The target is a DUF3347 domain-containing protein from Flavobacterium, and the sequence used may be just one domain of it. The site lies on its helices and mixes hydrophobic, polar and charged side chains.

Target sequence: MKNLIIAFSLFFAVGASAQAKKQLTPAKATPKAAVVAAPKLTNLEKAQKNVADLNAFIPLSAEKQATFTELFTTKYKMLEGAGDSADRKQIISYQIARKIEASIDAESFEKIKSNETLFQKLTN

The binder was a 118-residue nanobody (VHH), starting from: EVQLVESGGGLVQPGGSLRLSCAASGYVSSIYEMGWYRQAPGKGREFVAAIDGVGNPDYADSVKGRFTISRDNSKNTVYLQMNSLRAEDTAVYYCAAATYYSIGSPYWGQGTQVTVSS

Folding the sequences together gives this model.
Amino acid sequence: MKNLIIAFSLFFAVGASAQAKKQLTPAKATPKAAVVAAPKLTNLEKAQKNVADLNAFIPLSAEKQATFTELFTTKYKMLEGAGDSADRKQIISYQIARKIEASIDAESFEKIKSNETLFQKLTN
Amino acid sequence: EVQLVESGGGLVQPGGSLRLSCAASGYVSSIYEMGWYRQAPGKGREFVAAIDGVGNPDYADSVKGRFTISRDNSKNTVYLQMNSLRAEDTAVYYCAAATYYSIGSPYWGQGTQVTVSS
């Protein structure tokens, strides 16, 4: 029985990653020729992919989408801080699973956990 | 090893309050978060609240605004103040401690019964 969720005991303040008035670099180029090599995704862009995957599985209100965007952005920042440490990455994964559990109703969380492919994407 | 001892459960009327306590002993320096889960009859164990070593709390949506988790580091004890209790809060409440040395395998208390009934 694996009902216990990773404790969220990070020194990283949640919400410190919000940026107001941040302007994304506008896409100016006209892409007619060969596309350049795949660009490196920001933590926000990776988080937005996580939210899109989750929303496709269990539709989320706009408020919940914003909540999960912040949560997954923080996840990727924490993973950057973990470097190659398998133990720290495992703690982070467990902590993110608990944060998801706290942010949604229990029935929905059980559905997410039962979709192992999605659950792994959201917690890693 | 970490040992957890819960107290404070009981019978209370709807709208009432209870305060649960969980005292940790043993290798407490390895604990990075403590929290509460509950299990109602015939249901799985569900997350209620957790608090990390620096005092940041986290709550399940079903209890936000009604329950408050807090800690006393000098006693290695966490508390769950449960206000505005409802019949659906009836469950066995379990304390859990997450440690750096048993990631994914937290220590559990024995559980304390909370019953909300008119």

Residues are numbered sequentially along each chain, not by an antibody scheme. All structures and binding outcomes here were computed, and none was measured in an experiment. Each trial mutated the parent, meaning the best design up to that point.

Trial 1 made A98V in CDR3, and computed binding went up sharply. The starting design had no reliable placement on the target, whereas the variant settled with its Val98 against target Tyr94. Valine's two extra carbons probably gave the aromatic ring a better hydrophobic surface to rest on. The variant became the parent.

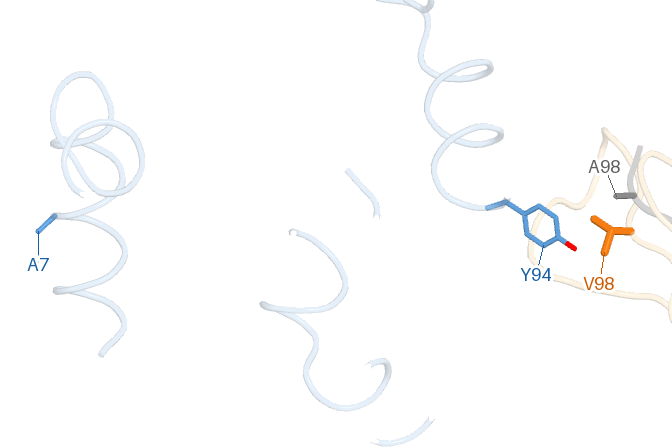
A98V near target Ala7 and Tyr94, with the old side chain gray, the new one orange and target residues blue. Only one of the repeated predictions is pictured each time, with dashes for its possible hydrogen bonds; the text goes by what most predictions agree on, which may be fewer bonds.

Trial 2, E33W in CDR1, was predicted to bind far worse. Binder Glu33 had lain against target Tyr94, hydrogen-bonded to it and formed a salt bridge with target Arg98. Tryptophan is bulky and uncharged, so it could not keep that salt bridge, and the variant had no dependable pose.

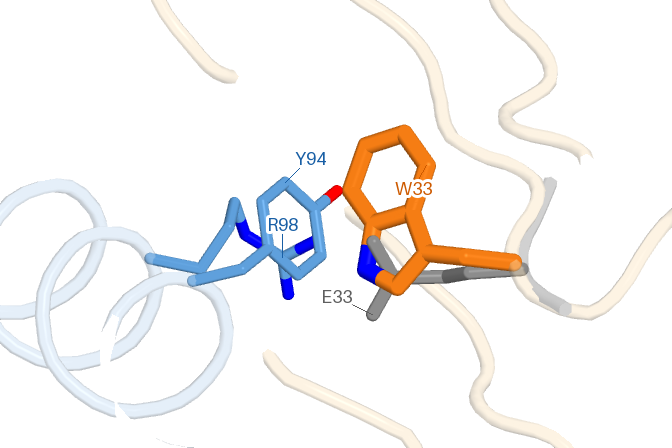
E33W laid onto the parent's pose, with target Tyr94 and Arg98.

In trial 3, the calculation strongly disfavored S102D in CDR3. Binder Ser102 had made no lasting contact with the target, yet with aspartate the nanobody could no longer be placed with confidence. The contacts did not explain this.

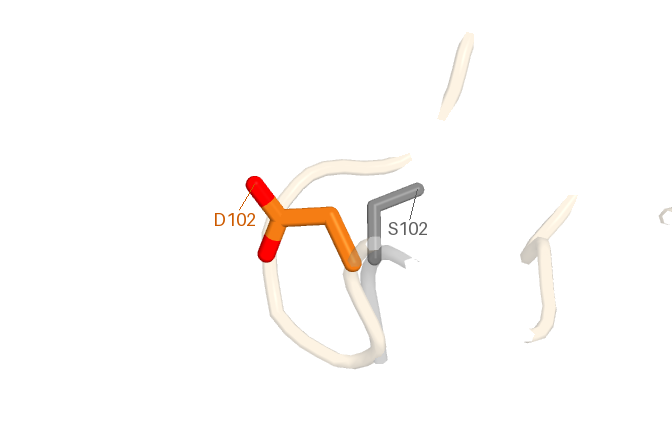
S102D laid onto the parent's pose, with no target residue close enough to draw.

E33L, in trial 4, scored far below the parent. Leucine is closer to glutamate in size than tryptophan is, but offers neither a hydrogen bond to target Tyr94 nor a charge for target Arg98. The pose again became uncertain, suggesting that hydrophobic surface could not replace the carboxylate.

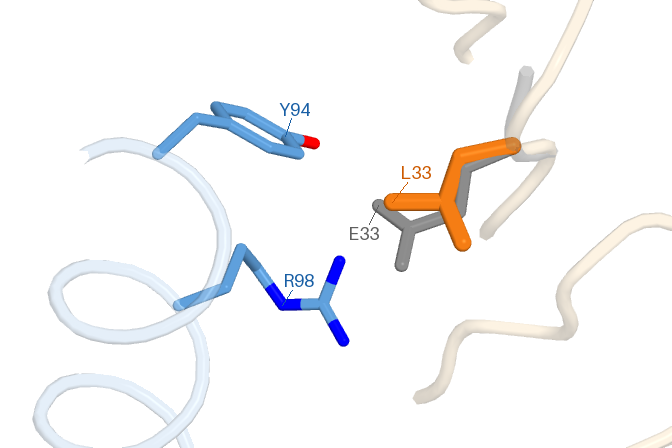
E33L laid onto the parent's pose, with target Tyr94 and Arg98.

Trial 5 introduced P106K in CDR3, which was expected to enhance affinity. Binder Pro106 had not engaged the target consistently, and the lysine sat near target Arg98, a pairing of positive charges that would normally repel. That contact could not account for the gain, though removing proline may have freed the loop's backbone. P106K was carried forward.

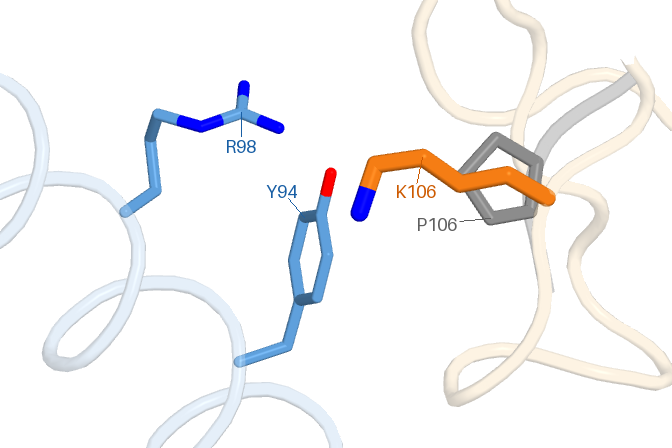
P106K with target Tyr94 and Arg98.

With G104W in trial 6, computed binding went up. Binder Gly104, in CDR3, had no side chain and no regular contact. The tryptophan hydrogen-bonded to target Gln90 and lay against target Ser93, Tyr94, Ala97 and Phe119. A broad indole ring with a hydrogen-bond donor appeared to suit this partly hydrophobic patch and its polar edge. The mutation joined the parent.

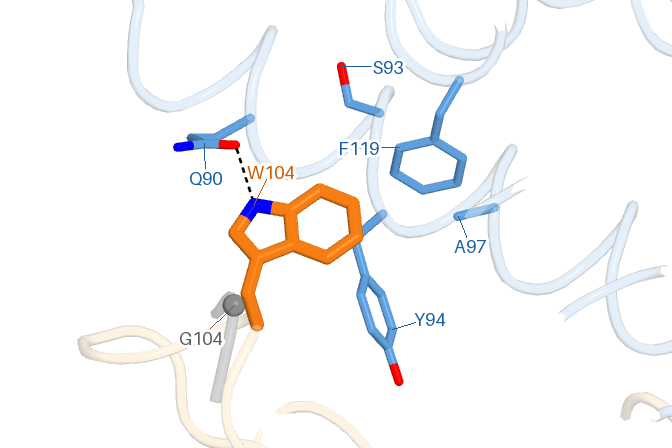
G104W with target Gln90, Ser93, Tyr94, Ala97 and Phe119.

Trial 7 combined Y32R in CDR1 with W104D in CDR3 and was predicted to bind far worse. Binder Tyr32 had touched target Ile91 and Tyr94 and hydrogen-bonded to target Gln95, and arginine kept none of this. Binder Asp104 traded the tryptophan's contacts for a salt bridge with target Lys113. The nanobody moved, and its Tyr101 replaced its Ile103 against target Ile91 and Tyr94, adding a backbone hydrogen bond to target Gln90. Losing both aromatic side chains probably outweighed these gains, but the cost could not be split between the mutations.

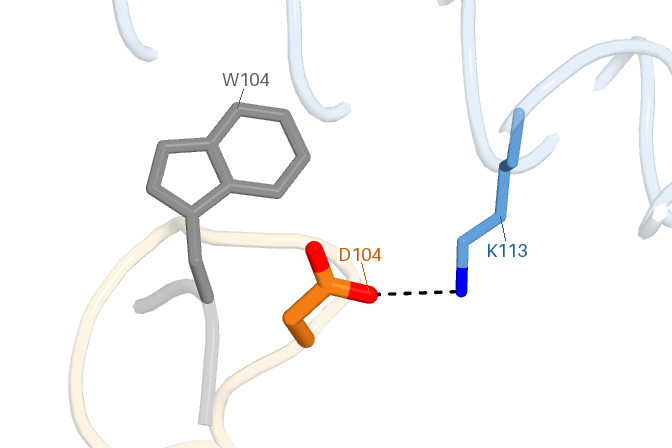
W104D with target Lys113, the parent laid onto the variant's pose.

Trial 8 repeated S102D, now on a parent carrying Lys106 and Trp104, and computed binding was essentially unchanged. Neither serine nor aspartate held a contact with the target. The improved interface may have tolerated a change that the earlier one could not. The parent kept Ser102.

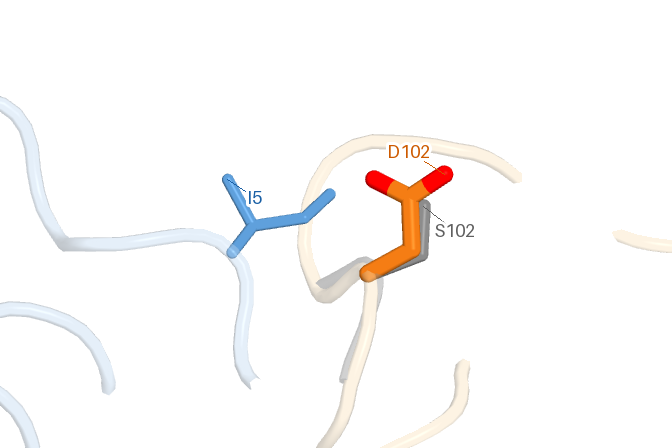
S102D with target Ile5, the parent laid onto the variant's pose.

Y32F, in trial 9, was expected to reduce affinity. The phenylalanine still met target Tyr94, but lost the hydrogen bond to target Gln95 and the contact with target Ile91. Binder Asp58 left target Lys99 and formed a salt bridge with target Arg98, which lost its hydrogen bond to binder Tyr37 and was no longer near binder Lys106. Since only a hydroxyl had been removed, that group seemed to help hold the ring and the surrounding interface in position.

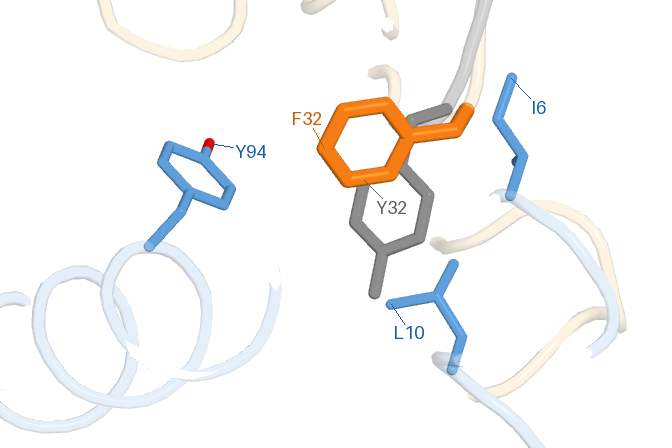
Y32F with target Ile6, Leu10 and Tyr94, the parent laid onto the variant's pose.

Trial 10 paired Y59T in CDR2 with I103L in CDR3 and scored above the parent. Binder residue 59 only grazed target Ala102, whether tyrosine or threonine. Binder Leu103 kept the isoleucine's contacts with target Ile91 and Tyr94 and also reached target Gln90. Leucine branches farther from the backbone and may have fitted this surface better, but neither mutation was tried alone. Both were carried forward.

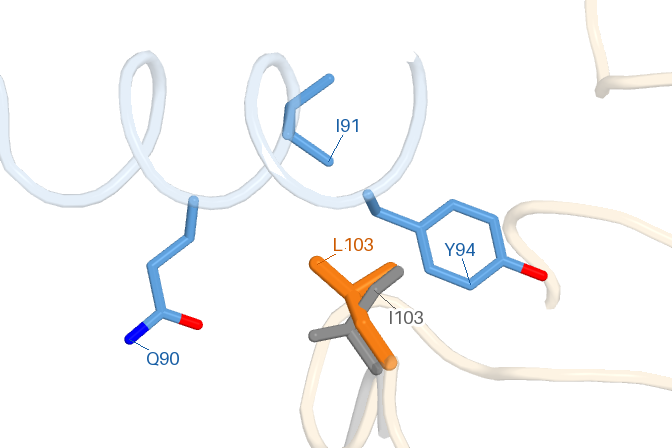
I103L with target Gln90, Ile91 and Tyr94, the parent laid onto the variant's pose.

In trial 11, Y100N in CDR3 was disfavored by the calculation. Binder Tyr100 had only brushed target Ile91, and asparagine made no stable contact. The nanobody changed position, so that its Trp104 gained packing with target Gln90 and Ile91, while its Tyr32 left target Ile91 and its Tyr37 lost both packing and a hydrogen bond with target Glu101. The ring at 100 may therefore have supported the binding geometry indirectly.

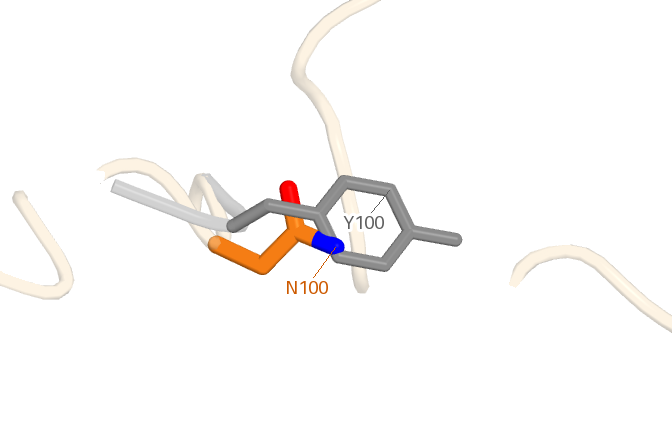
Y100N, the parent laid onto the variant's pose, with no target residue close enough to draw.

Trial 12 returned to E33W on the updated parent, and computed binding dropped steeply. Binder Glu33 had still been engaging target Tyr94 and Arg98, and tryptophan once more left the nanobody without a well-defined pose. The improvements elsewhere did not compensate.

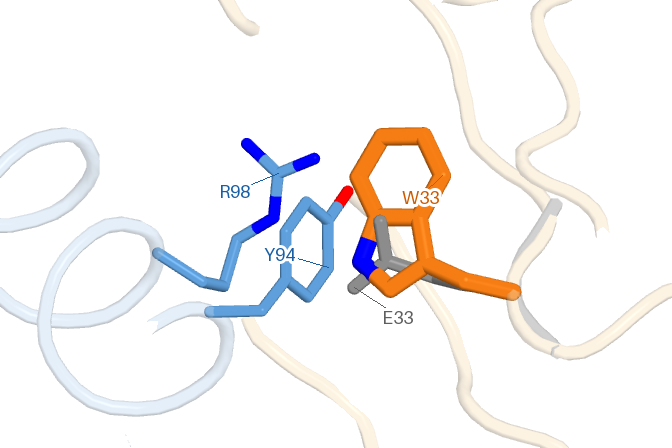
E33W laid onto the updated parent's pose, with target Tyr94 and Arg98.

E33A, in trial 13, was expected to reduce affinity greatly. Alanine removed the groups that bonded to target Tyr94 and Arg98, and no credible pose remained. Because so small a residue is unlikely to clash, the missing carboxylate was the simplest explanation shared with the leucine and tryptophan variants.

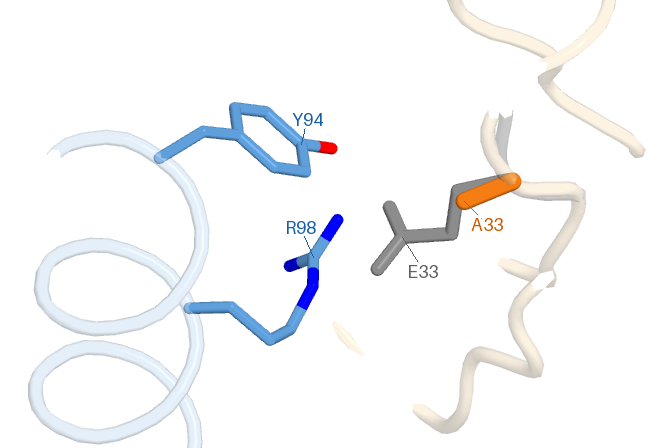
E33A laid onto the parent's pose, with target Tyr94 and Arg98.

Trial 14 made V54G in CDR2, which scored about level with the parent. Neither residue made a persistent contact with the target, so the side chain at binder position 54 appeared to contribute little. Valine was retained.

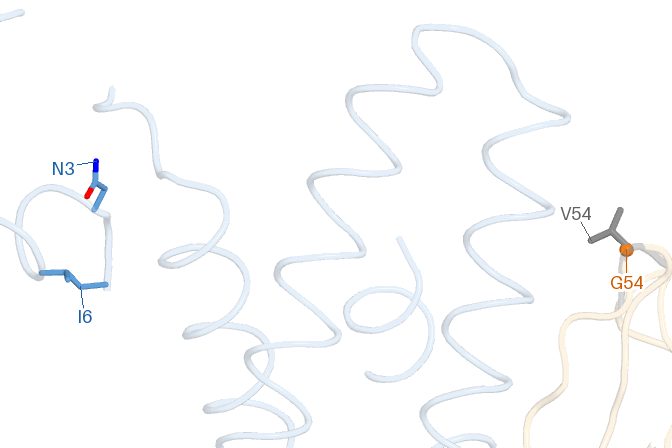
V54G with target Asn3 and Ile6.

Trial 15 joined Y32N in CDR1 to N56I in CDR2, and the calculation heavily disfavored the pair. Binder Asn32 only skimmed target Tyr94, giving up target Ile91 and Gln95, while binder residue 56 stayed out of regular contact before and after. Target Arg98 gained packing with binder Glu33 and a salt bridge with binder Asp58, but lost its hydrogen bond to binder Tyr37 and its proximity to binder Lys106. Losing the tyrosine was the likelier cause, given Y32F, although N56I may have contributed.

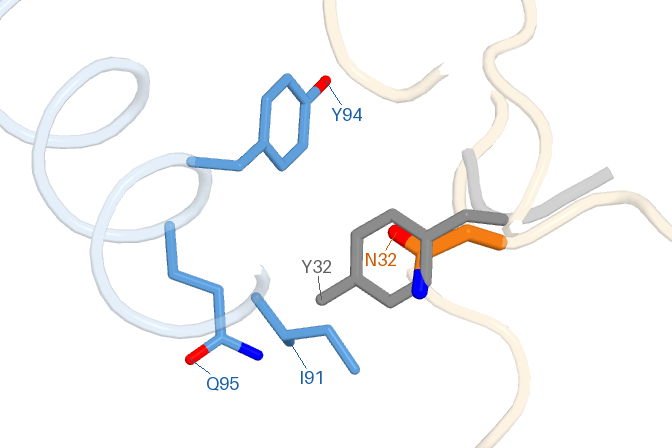
Y32N with target Ile91, Tyr94 and Gln95.

For A50L in CDR2, trial 16 showed a large fall in computed binding. Both binder Ala50 and the leucine rested against target Arg98, so the contacts alone did not explain it. The larger side chain may have crowded an arginine that also had to reach binder Glu33 and Tyr37.

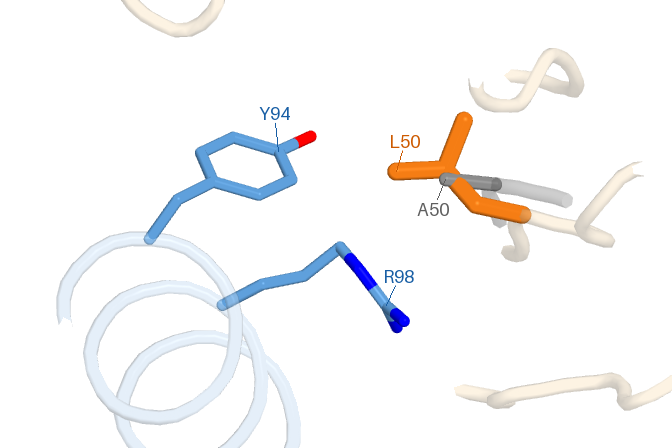
A50L with target Tyr94 and Arg98.

A50I, in trial 17, was predicted to bind far worse than the parent. Isoleucine also kept the contact with target Arg98. Two differently branched side chains had now given the same result, which pointed to limited room at binder position 50.

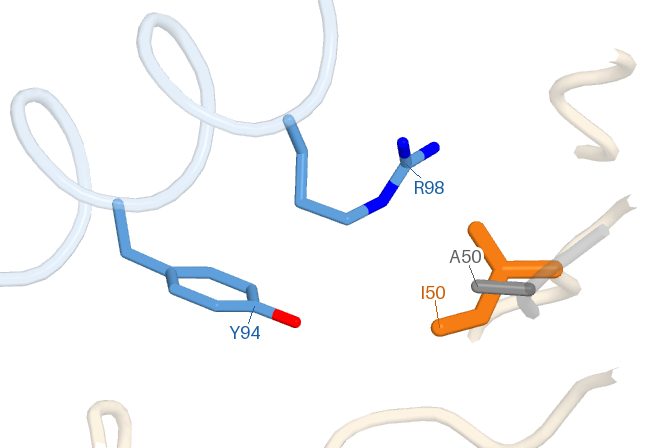
A50I with target Tyr94 and Arg98.

Trial 18 made E33D, and predicted affinity stayed about the same. Binder Asp33 preserved the packing and hydrogen bond with target Tyr94 and the salt bridge with target Arg98. Although one carbon shorter, it kept the carboxylate, supporting the inference that the acid mattered more than its exact reach. The parent kept Glu33.

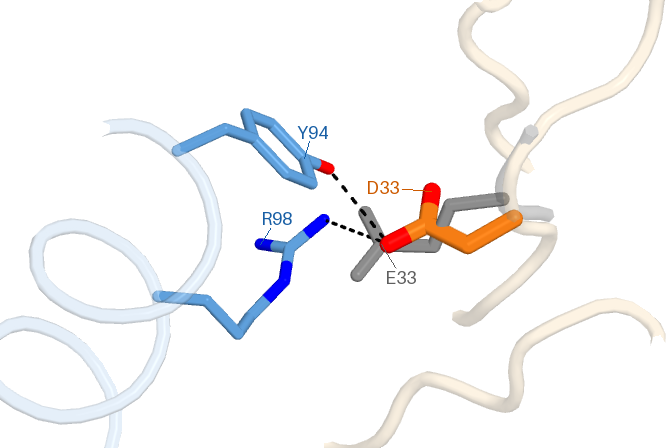
E33D with target Tyr94 and Arg98.

The best design overall came from trial 10 and carried Y59T, A98V, I103L, G104W and P106K. It was predicted to bind far better than the starting nanobody, with a confidently modelled interface.

Its sequence was: EVQLVESGGGLVQPGGSLRLSCAASGYVSSIYEMGWYRQAPGKGREFVAAIDGVGNPDTADSVKGRFTISRDNSKNTVYLQMNSLRAEDTAVYYCAAVTYYSLWSKYWGQGTQVTVSS

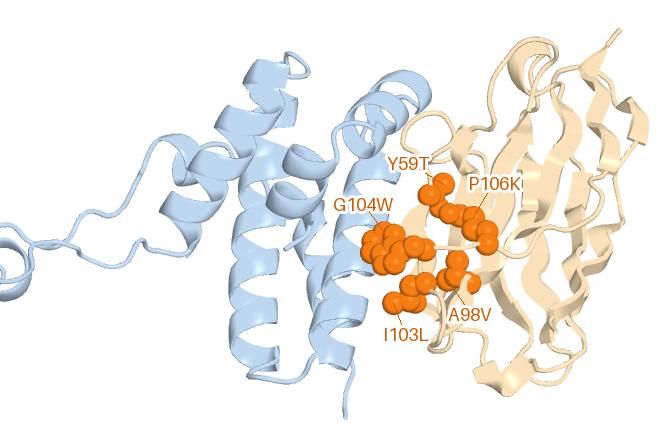
The whole final complex, with the target pale blue, the binder pale orange and side chains that differ from the start as orange spheres.

Overall, the predictions favored a binder built around target Tyr94 and Arg98. Both were engaged by an acid at binder position 33, either glutamate or aspartate. Around target Tyr94, the preferred binder residues were a tyrosine at 32, whose hydroxyl reached target Gln95, a valine at 98, an aliphatic residue such as leucine at 103, and a tryptophan at 104 that extended to target Ala97 and Phe119. Beside target Arg98, binder position 50 was best left as a small alanine. The calculation also preferred binder Tyr100 to asparagine and binder Lys106 to proline, for less certain reasons.

The rest of the modelled interface came from binder residues that were never mutated. Binder Tyr37 hydrogen-bonded to target Arg98 and Glu101, binder Phe47 covered those two and target Ala102, and binder Glu46 touched target Ala106. Binder Asp58 and Asp61 formed salt bridges with target Lys99 and Lys64, respectively.

The predictions argued against removing the acid at binder position 33, enlarging position 50 or giving up even the hydroxyl at 32. They also disfavored replacing the aromatic residues at 32 and 104 together with charged ones, despite the salt bridge this created.